User: I have a nanobody against a patch of protein that seems to ask for two things at once. Leucines and a valine give it greasy ground, but arginines, a lysine and the exposed backbone of a strand lie among them. What is a binder up against here?

Advisor: It has to cover the greasy part without stranding the polar part. The target is a LuxR-family regulatory protein from Geodermatophilaceae, perhaps just one domain of it. Leu19, Leu24, Leu61, Leu76 and Val78 want nonpolar cover. Arg14, Arg16, Lys60 and Arg72 carry positive charge, and the strand Ser17-Ser18-Leu19 offers backbone groups for hydrogen bonds.

User: Here are the sequences, numbered sequentially along each chain rather than by an antibody scheme.

Target: MPSPPSTTPTAGVRPRSSLTGRDLEALRHLAAGRSTAAIAAAMSVSTNTVRTRIHRLQSKLDAPARDQVVPRARALGVL

Starting nanobody: QVQLQESGGGLVQAGGSLRLSCAASGRTSSSGTMGWFRQAPGKEREFVATILLSIGLSYYTDSVKGRFTISRDNAKNTVYLQMNSLKPDDTAVYYCAASRRNVLLLLKPEDYDYWGQGTQVTVSS

How does this template sit on the target?

Advisor: Through CDR2 and CDR3. In CDR2, Leu52 rests on target Leu76, Leu57 on Ser18 and Lys60, and Tyr59 on Leu19 and Leu24, while the backbone of Ser58 pairs with Ser17 and Leu19. In CDR3, Val103 touches Gly77, Leu104 covers Leu19 and Val78 and pairs through its backbone with Leu76, and Leu105 meets Val78. All of this is computed, not measured: a structure prediction model supplies the poses, and its confidence in each interface is what ranks the variants.

User: Start with I55V in CDR2 together with N102R in CDR3. Keep or toss, binding-wise?

Advisor: Toss; binding is predicted to worsen. In the template, Ile55 only grazes Lys60, Leu61, Arg72 and Leu76, and Asn102 is just as marginal. Val55 gains a backbone hydrogen bond to Arg16 and a firmer contact with Leu76, but the pose shifts. Val103 loses Gly77, Leu105 loses Val78, and the backbone pairing of Leu104 moves from Leu76 to Gly77. The losses in CDR3 may outweigh the gains in CDR2, though the pair can't be split into separate effects. The template stays as it was.

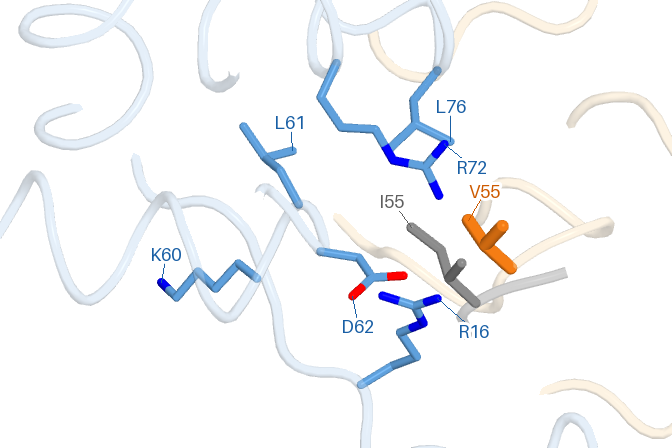
I55V in close-up, with the old side chain in gray, the new one in orange and target residues including Arg16, Leu61, Arg72 and Leu76 in blue. These views use one predicted model apiece and draw its polar contacts as dashes; the discussion ignores those that don't recur across predictions.

User: I'm worried that S58Y in CDR2 with L104I in CDR3 might wreck binding. Should I be?

Advisor: Yes, binding is predicted to worsen, and by a lot. Ser58 pairs with Ser17 and Leu19 through its backbone, and its side chain also hydrogen-bonds to the backbone of Ser17. Leu104 covers Leu19 and Val78. With both mutations the model settles on no reliable pose, so there are no new contacts to interpret. Tyrosine is far larger than serine, which may be a problem against the strand, but L104I changes at the same time and could share the blame. Neither mutation is carried forward.

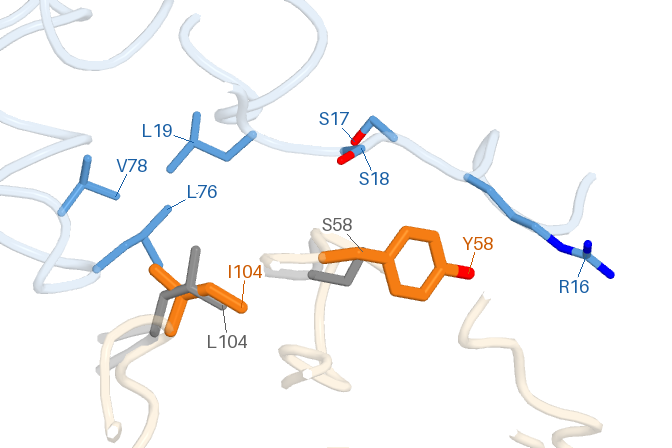
S58Y and L104I in close-up, with target residues including Ser17, Leu19, Leu76 and Val78.

User: Classify the effect of L57Y on binding to the target as increased, decreased, or unchanged.

Advisor: Decreased, and the predicted drop is large. Leu57, in CDR2, lies against target Ser18 and Lys60. Tyr57 leaves the model without a trustworthy placement. This mutation is made alone, so the result belongs to it: the larger, more polar side chain probably doesn't suit the space that leucine fills. Leu57 stays in the template.

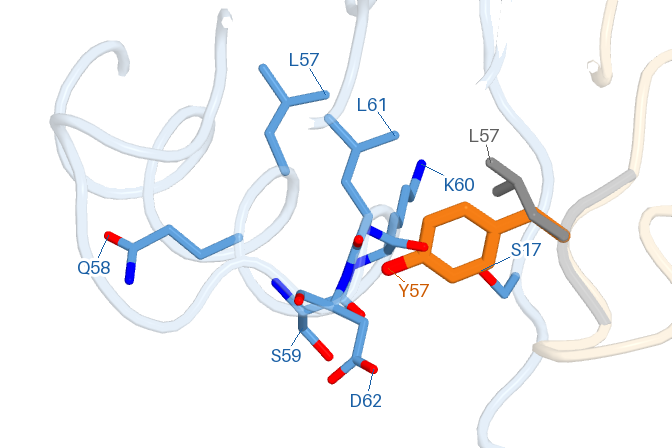
L57Y in close-up, the variant laid onto the template's pose, with target residues including Ser17, Lys60 and Leu61.

User: Now two neighbours in CDR3, L104F and L105K. Say whether they hurt or help the binder's binding to the target.

Advisor: They hurt, severely, according to the prediction. Leu104 covers Leu19 and Val78 and pairs with the backbone of Leu76, and Leu105 adds to the cover on Val78. The variant has no dependable pose. Lysine puts a charge where leucine met a nonpolar valine, which is a plausible cause, but phenylalanine's extra bulk could matter too. The template keeps both leucines.

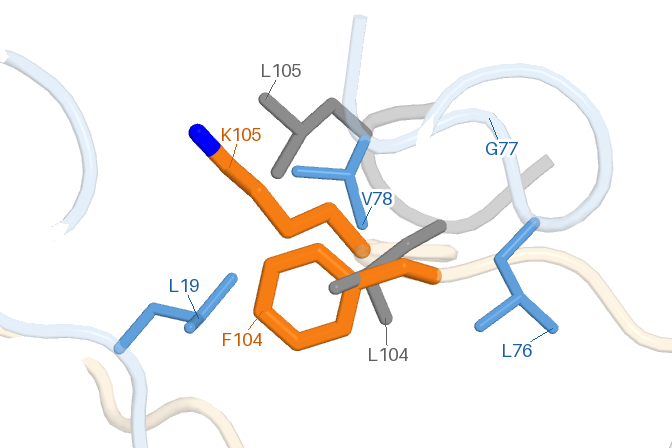
L104F and L105K in close-up, with target residues Leu19, Leu76, Gly77 and Val78.

User: L57M in CDR2 plus L104I in CDR3 keeps everything nonpolar. Keep or toss, binding-wise?

Advisor: Toss; binding is predicted to worsen greatly. Leu57 serves Ser18 and Lys60, while Leu104 serves Leu19, Val78 and the backbone of Leu76. Again the model can't place the variant with confidence. Since methionine and isoleucine are both nonpolar, greasiness alone doesn't seem to be enough, and side-chain shape may count. Which of the two does the harm is not separable here. The template is unchanged.

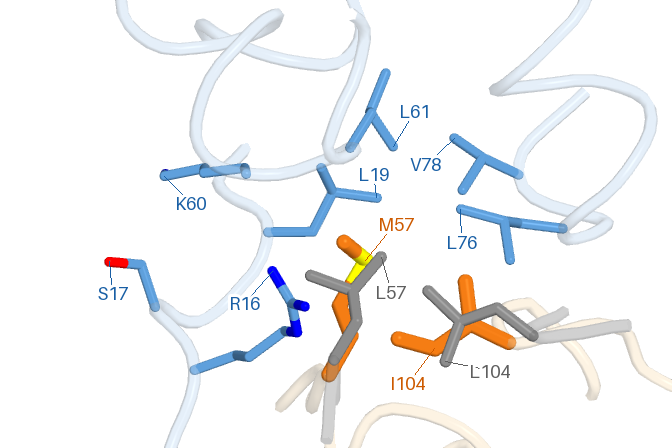
L57M and L104I in close-up, with target residues including Ser17, Leu19, Lys60 and Val78.

User: I'm worried that S58A might wreck binding, since it removes a hydroxyl from CDR2. Should I be?

Advisor: No, it is predicted to leave binding about where it was. Ser58 loses its side-chain hydrogen bond to the backbone of Ser17, but the backbone pairing with Ser17 and Leu19 survives, and Ala58 rests on Ser18. The inference is that the serine hydroxyl contributes little by itself, while a small residue lets the strand pairing continue. With no gain to bank, the template keeps Ser58.

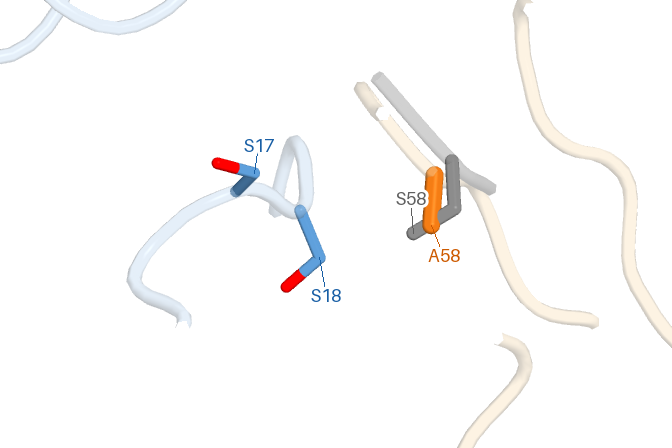
S58A in close-up, with target residues Ser17 and Ser18.

User: Back to CDR3, with L104T and L105E together. Classify the effect on binding to the target as increased, decreased, or unchanged.

Advisor: Decreased, by a large predicted margin. The two leucines cover Leu19 and Val78, with Leu104 also pairing with the backbone of Leu76. No confident arrangement replaces them. Threonine is smaller and more polar than leucine, and glutamate is charged, so both probably cover nonpolar ground poorly, though neither is tested alone. The template retains Leu104 and Leu105.

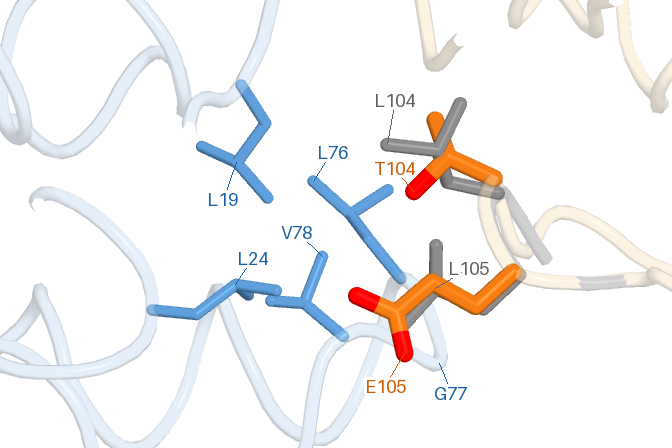
L104T and L105E in close-up, the variant laid onto the template's pose, with target residues including Leu19, Leu24 and Val78.

User: Next is G56N in CDR2, which puts a side chain where there was none. Say whether it hurts or helps the binder's binding to the target.

Advisor: It helps, according to the prediction. Gly56 barely reaches Ser17. Asn56 lies against Val13, Pro15 and Arg16, its side chain hydrogen-bonds to the backbone of Arg14, and its backbone pairs with Ser17. Its neighbour Ile55 also picks up contact with Arg14. A polar side chain that can hydrogen-bond suits this stretch of exposed backbone, which likely explains the gain. Asn56 is carried forward in the template.

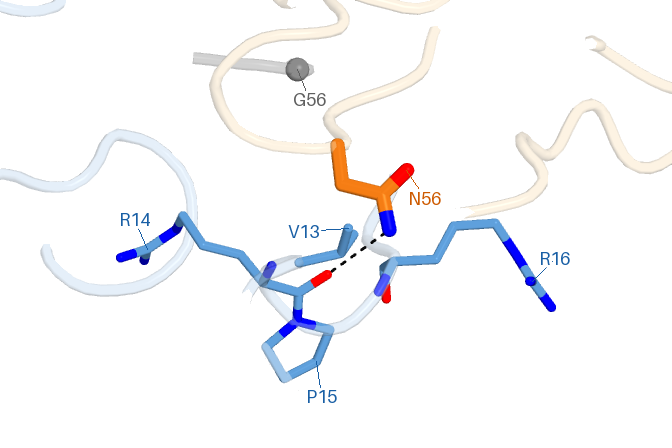
G56N in close-up, with target residues Val13, Arg14, Pro15 and Arg16.

User: With Asn56 in the template, take I55E and N56S together. Keep or toss, binding-wise?

Advisor: Toss; binding is predicted to worsen sharply. Ile55 now lies on Arg14 and Leu61. Glu55 instead forms a salt bridge with Arg72 and touches Leu76, while Ser56 makes only faint contact with Arg14 and Ser17. The pose shifts, and Leu57 trades Ser18 for Leu19. The new salt bridge evidently doesn't make up for the rest, perhaps because serine is too short to replace asparagine's contacts. The shares of the two mutations remain unknown, and the template stands.

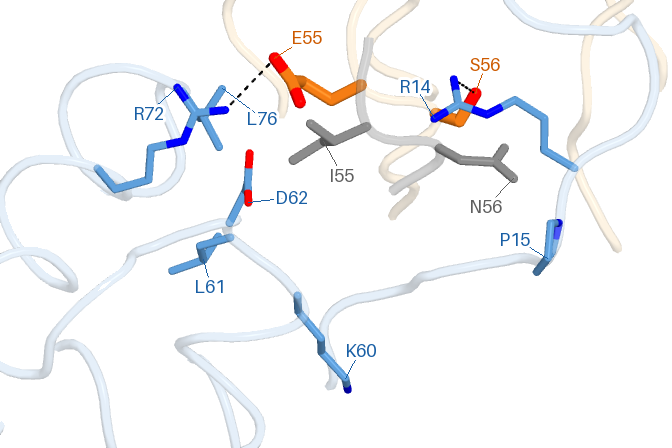
I55E and N56S in close-up, with target residues including Arg14, Leu61, Arg72 and Leu76.

User: I'm worried that N56W with Y59F, both in CDR2, might wreck binding. Should I be?

Advisor: Yes, binding is predicted to worsen, though not as drastically as in the variants that lose their pose. Trp56 keeps only Arg16, giving up the hydrogen bonds to Arg14 and Ser17 and the contacts with Val13 and Pro15. Phe59 still covers Leu19 and Leu24, just as Tyr59 does. Ile55 also lets go of Arg14. The lost polar contacts at position 56 are the likelier cause, but the tyrosine hydroxyl can't be ruled out. Asn56 and Tyr59 both stay.

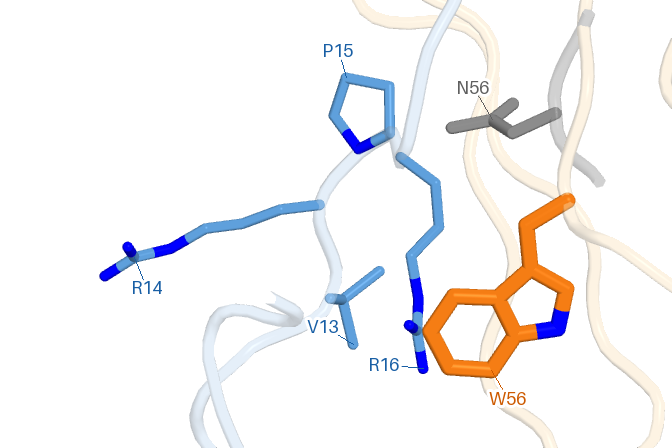
N56W in close-up, with target residues Val13, Arg14, Pro15 and Arg16.

User: Classify the effect of I55P on binding to the target as increased, decreased, or unchanged.

Advisor: Decreased, with a large predicted loss. Ile55 gives up Arg14 and Leu61, and Pro55 meets Leu76 instead. The whole pose shifts. Leu57 gains Leu19 and Leu105 gains Leu24, but Asn56 loses its backbone pairing with Ser17. Proline restricts the backbone, which may be what disturbs this part of CDR2. Ile55 remains in the template.

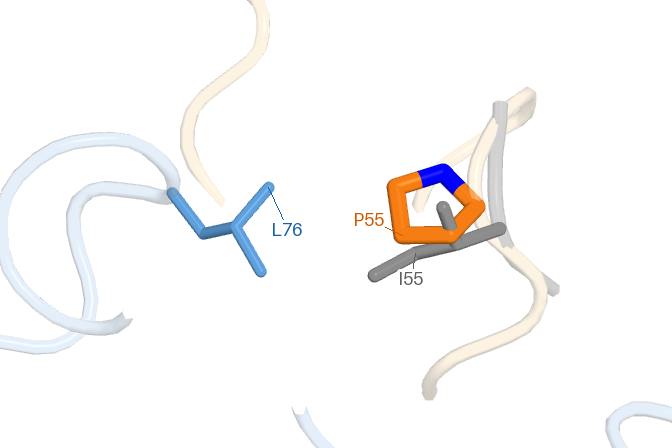
I55P in close-up, the old binder laid onto the new pose, with target residue Leu76.

User: S58H, on its own this time. Say whether it hurts or helps the binder's binding to the target.

Advisor: It hurts, and the predicted damage is heavy. Ser58 has its backbone pairing with Ser17 and Leu19 and its side-chain bond to the backbone of Ser17. For His58 the model offers no pose worth reading. Alanine was tolerated here, so losing the hydroxyl is not the likely trouble; the size of the ring is a better guess. Ser58 stays.

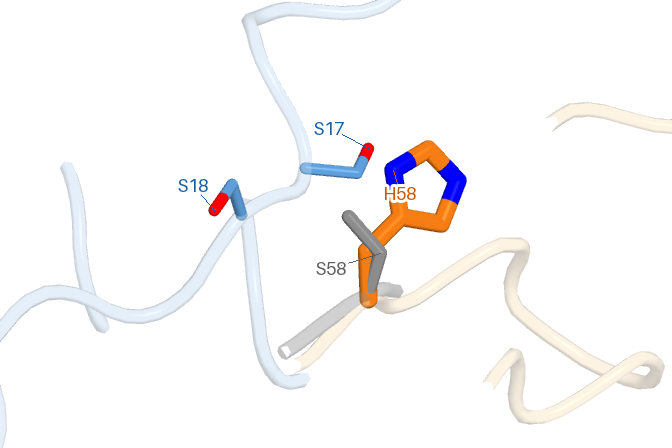
S58H in close-up, with target residues Ser17 and Ser18.

User: Y59L swaps an aromatic residue in CDR2 for a smaller nonpolar one. Keep or toss, binding-wise?

Advisor: Toss; binding is predicted to worsen by a wide margin. Tyr59 lies across Leu19 and Leu24. Leu59 just brushes Leu19 and loses Leu24 altogether, and although Leu57 gains contact with Leu19, that doesn't rescue the variant. The aromatic ring probably provides cover that leucine can't, in keeping with Phe59 having held both contacts. The template keeps Tyr59.

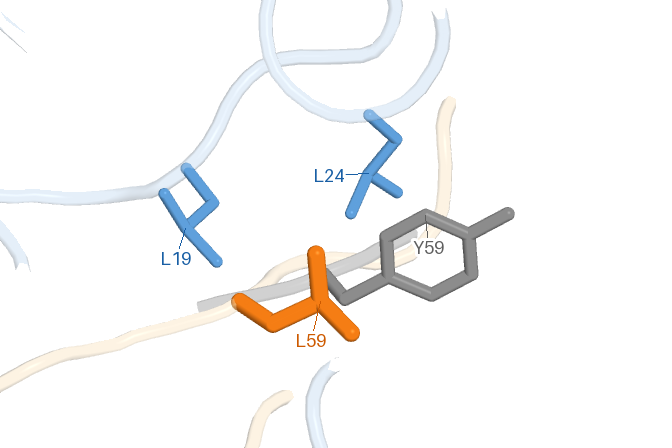
Y59L in close-up, with target residues Leu19 and Leu24.

User: I'm worried that S58N in CDR2 with V103L in CDR3 might wreck binding. Should I be?

Advisor: No, the pair is predicted to enhance it. Asn58 keeps the backbone pairing with Ser17 and Leu19 and the side-chain bond to the backbone of Ser17, then adds a hydrogen bond and contact with Ser18. Leu103 holds Gly77 and extends to Leu76, where Val103 met only Gly77. Tyr60, in the framework, loses Ser18. A polar side chain beside serines and a larger nonpolar one beside Leu76 both make sense, but the gain can't be divided between them. Asn58 and Leu103 both enter the template.

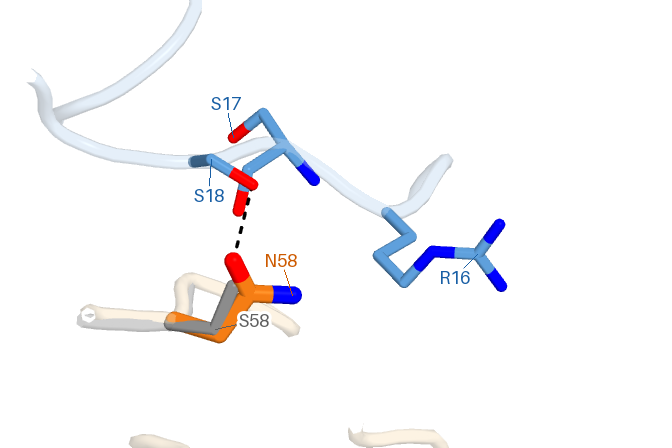
S58N in close-up, with target residues Arg16, Ser17 and Ser18.

User: From that template, classify the effect of I55Y on binding to the target as increased, decreased, or unchanged.

Advisor: Decreased, and the predicted fall is large. Ile55 touches Arg14 and Leu61 and has a backbone hydrogen bond to Arg14. Tyr55 turns to Arg72, with a hydrogen bond, and to Leu76. Around it, Asn56 loses Pro15 and Leu57 loses Ser18. Tyrosine is probably too bulky to take isoleucine's place without disturbing its neighbours. Ile55 is retained.

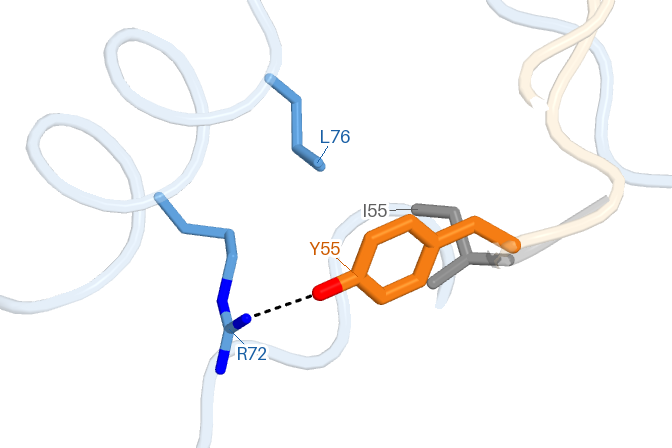
I55Y in close-up, the old binder laid onto the new pose, with target residues Arg72 and Leu76.

User: N56G in CDR2 goes with L103P in CDR3. Say whether they hurt or help the binder's binding to the target.

Advisor: They hurt, badly, according to the prediction. Asn56 supplies the hydrogen bond to the backbone of Arg14, the pairing with Ser17 and contact with Pro15 and Arg16, while Leu103 covers Leu76 and Gly77. The variant yields no reliable pose. Glycine has no side chain to offer, and proline stiffens the loop; either could be responsible. Asn56 and Leu103 stay in the template.

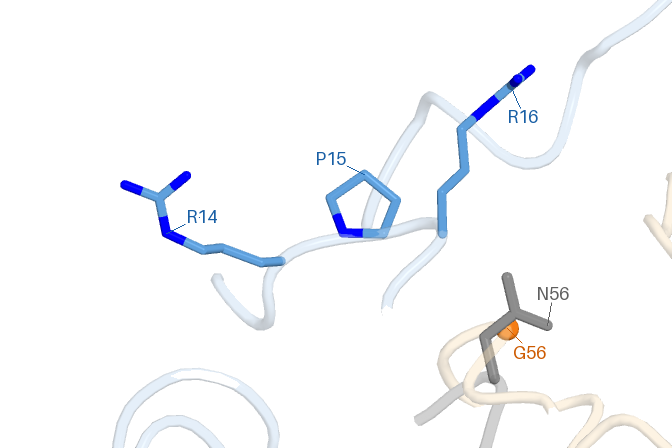
N56G in close-up, with target residues Arg14, Pro15 and Arg16.

User: Now N58D in CDR2 and L103H in CDR3. Keep or toss, binding-wise?

Advisor: Keep; binding is predicted to improve. Asp58 holds the backbone pairing with Ser17 and Leu19 and the hydrogen bond to Ser18, gives up the bond to the backbone of Ser17, and gains a salt bridge with Arg16. His103 touches the same Leu76 and Gly77 as Leu103 did. Thr69, in the framework, loses Arg16. The opposite charges of Asp58 and Arg16 are the most plausible source of the gain, but L103H comes along and may contribute. Asp58 and His103 are now in the template.

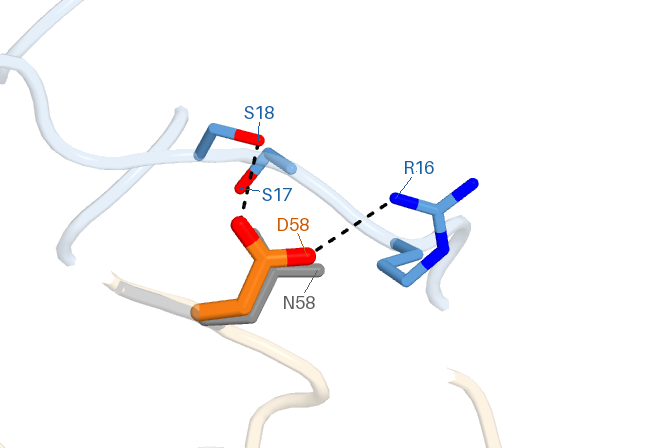
N58D in close-up, with target residues Arg16, Ser17 and Ser18.

User: I'm worried that I55L in CDR2 with H103R in CDR3 might wreck binding. Should I be?

Advisor: No, the pair is predicted to leave binding about the same. Leu55 keeps Arg14 and Leu61, adds Asp62 and Leu76, and makes a backbone hydrogen bond to Arg14. Arg103 still covers Leu76 and Gly77. Against that, Leu105 loses its backbone pairing with Gly77, so gains and losses may roughly cancel. The template keeps Ile55 and His103.

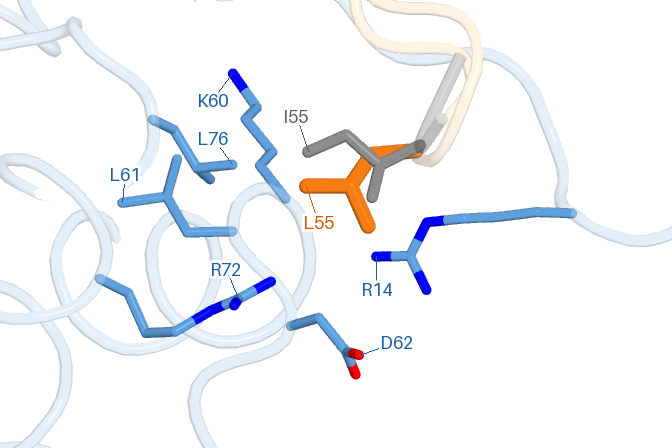
I55L in close-up, with target residues including Arg14, Leu61, Asp62 and Leu76.

User: L57Q and D58H sit side by side in CDR2. Classify their effect on binding to the target as increased, decreased, or unchanged.

Advisor: Decreased, by a large predicted margin. Leu57 now covers Ser17, Ser18 and Leu19. Gln57 hydrogen-bonds to the backbone of Leu19 and touches Val78, but His58 finds no steady partner, so the salt bridge with Arg16 and the strand pairing both go. The pose shifts, and Asn56 trades its bond to the backbone of Arg14 for one to Ser18. Losing the acid opposite Arg16 is a likely part of the harm, with L57Q's share unresolved. The template keeps Leu57 and Asp58.

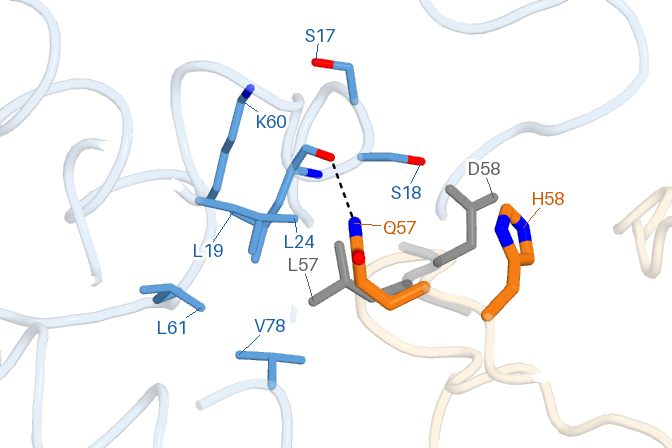
L57Q and D58H in close-up, with target residues including Ser17, Ser18, Leu19 and Val78.

User: So which design comes out on top?

Advisor: The template as it now stands, with G56N, S58D and V103H relative to the start. It is predicted to bind far better than the starting nanobody, and its modelled interface is confident. Whether it binds in reality is unknown.

Final design: QVQLQESGGGLVQAGGSLRLSCAASGRTSSSGTMGWFRQAPGKEREFVATILLSINLDYYTDSVKGRFTISRDNAKNTVYLQMNSLKPDDTAVYYCAASRRNHLLLLKPEDYDYWGQGTQVTVSS

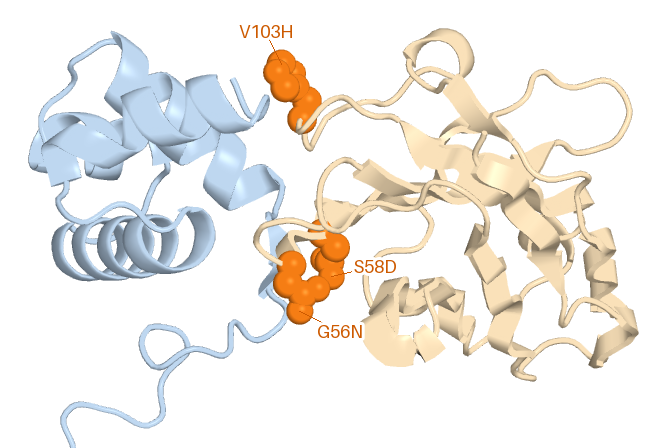
The whole final complex, with the target in pale blue, the binder in pale orange and the side chains that differ from the start as orange spheres.

User: What does this target want from a binder, then?

Advisor: The predictions favor a CDR2 that runs along the Ser17-Ser18-Leu19 strand and a CDR3 that covers the greasy ground beside it. At position 56, asparagine is the best supported choice: it helps when added alone, and glycine, serine and tryptophan all fare worse, though each of those arrives with a second mutation. Position 58 wants something compact. Alanine matches serine, asparagine and then aspartate appear in improved pairs, and histidine fails alone. Aspartate has the added appeal of a negative charge facing Arg16.

Position 55 favors a medium-sized nonpolar side chain. Isoleucine serves well and leucine seems tolerable, while proline and tyrosine are each costly alone. Position 57 favors leucine, with tyrosine clearly poor and methionine and glutamine doing badly in company. Position 59 needs an aromatic ring over Leu19 and Leu24; tyrosine is the safe choice, since phenylalanine keeps the contacts but is seen only in a weaker pair.

In CDR3, leucine at 104 and 105 is best left alone. Every replacement there is predicted to cost a great deal, although always as part of a pair. Position 103 is more forgiving: leucine, histidine and arginine all keep Leu76 and Gly77 covered, while proline appears only in a failed pair.

What to avoid, on these predictions, is bulk at 57 and 58, charge at 105, and any trade that wins one new polar contact by shifting the pose. Glu55 and Tyr55 both reach Arg72, and both variants are predicted to bind far worse.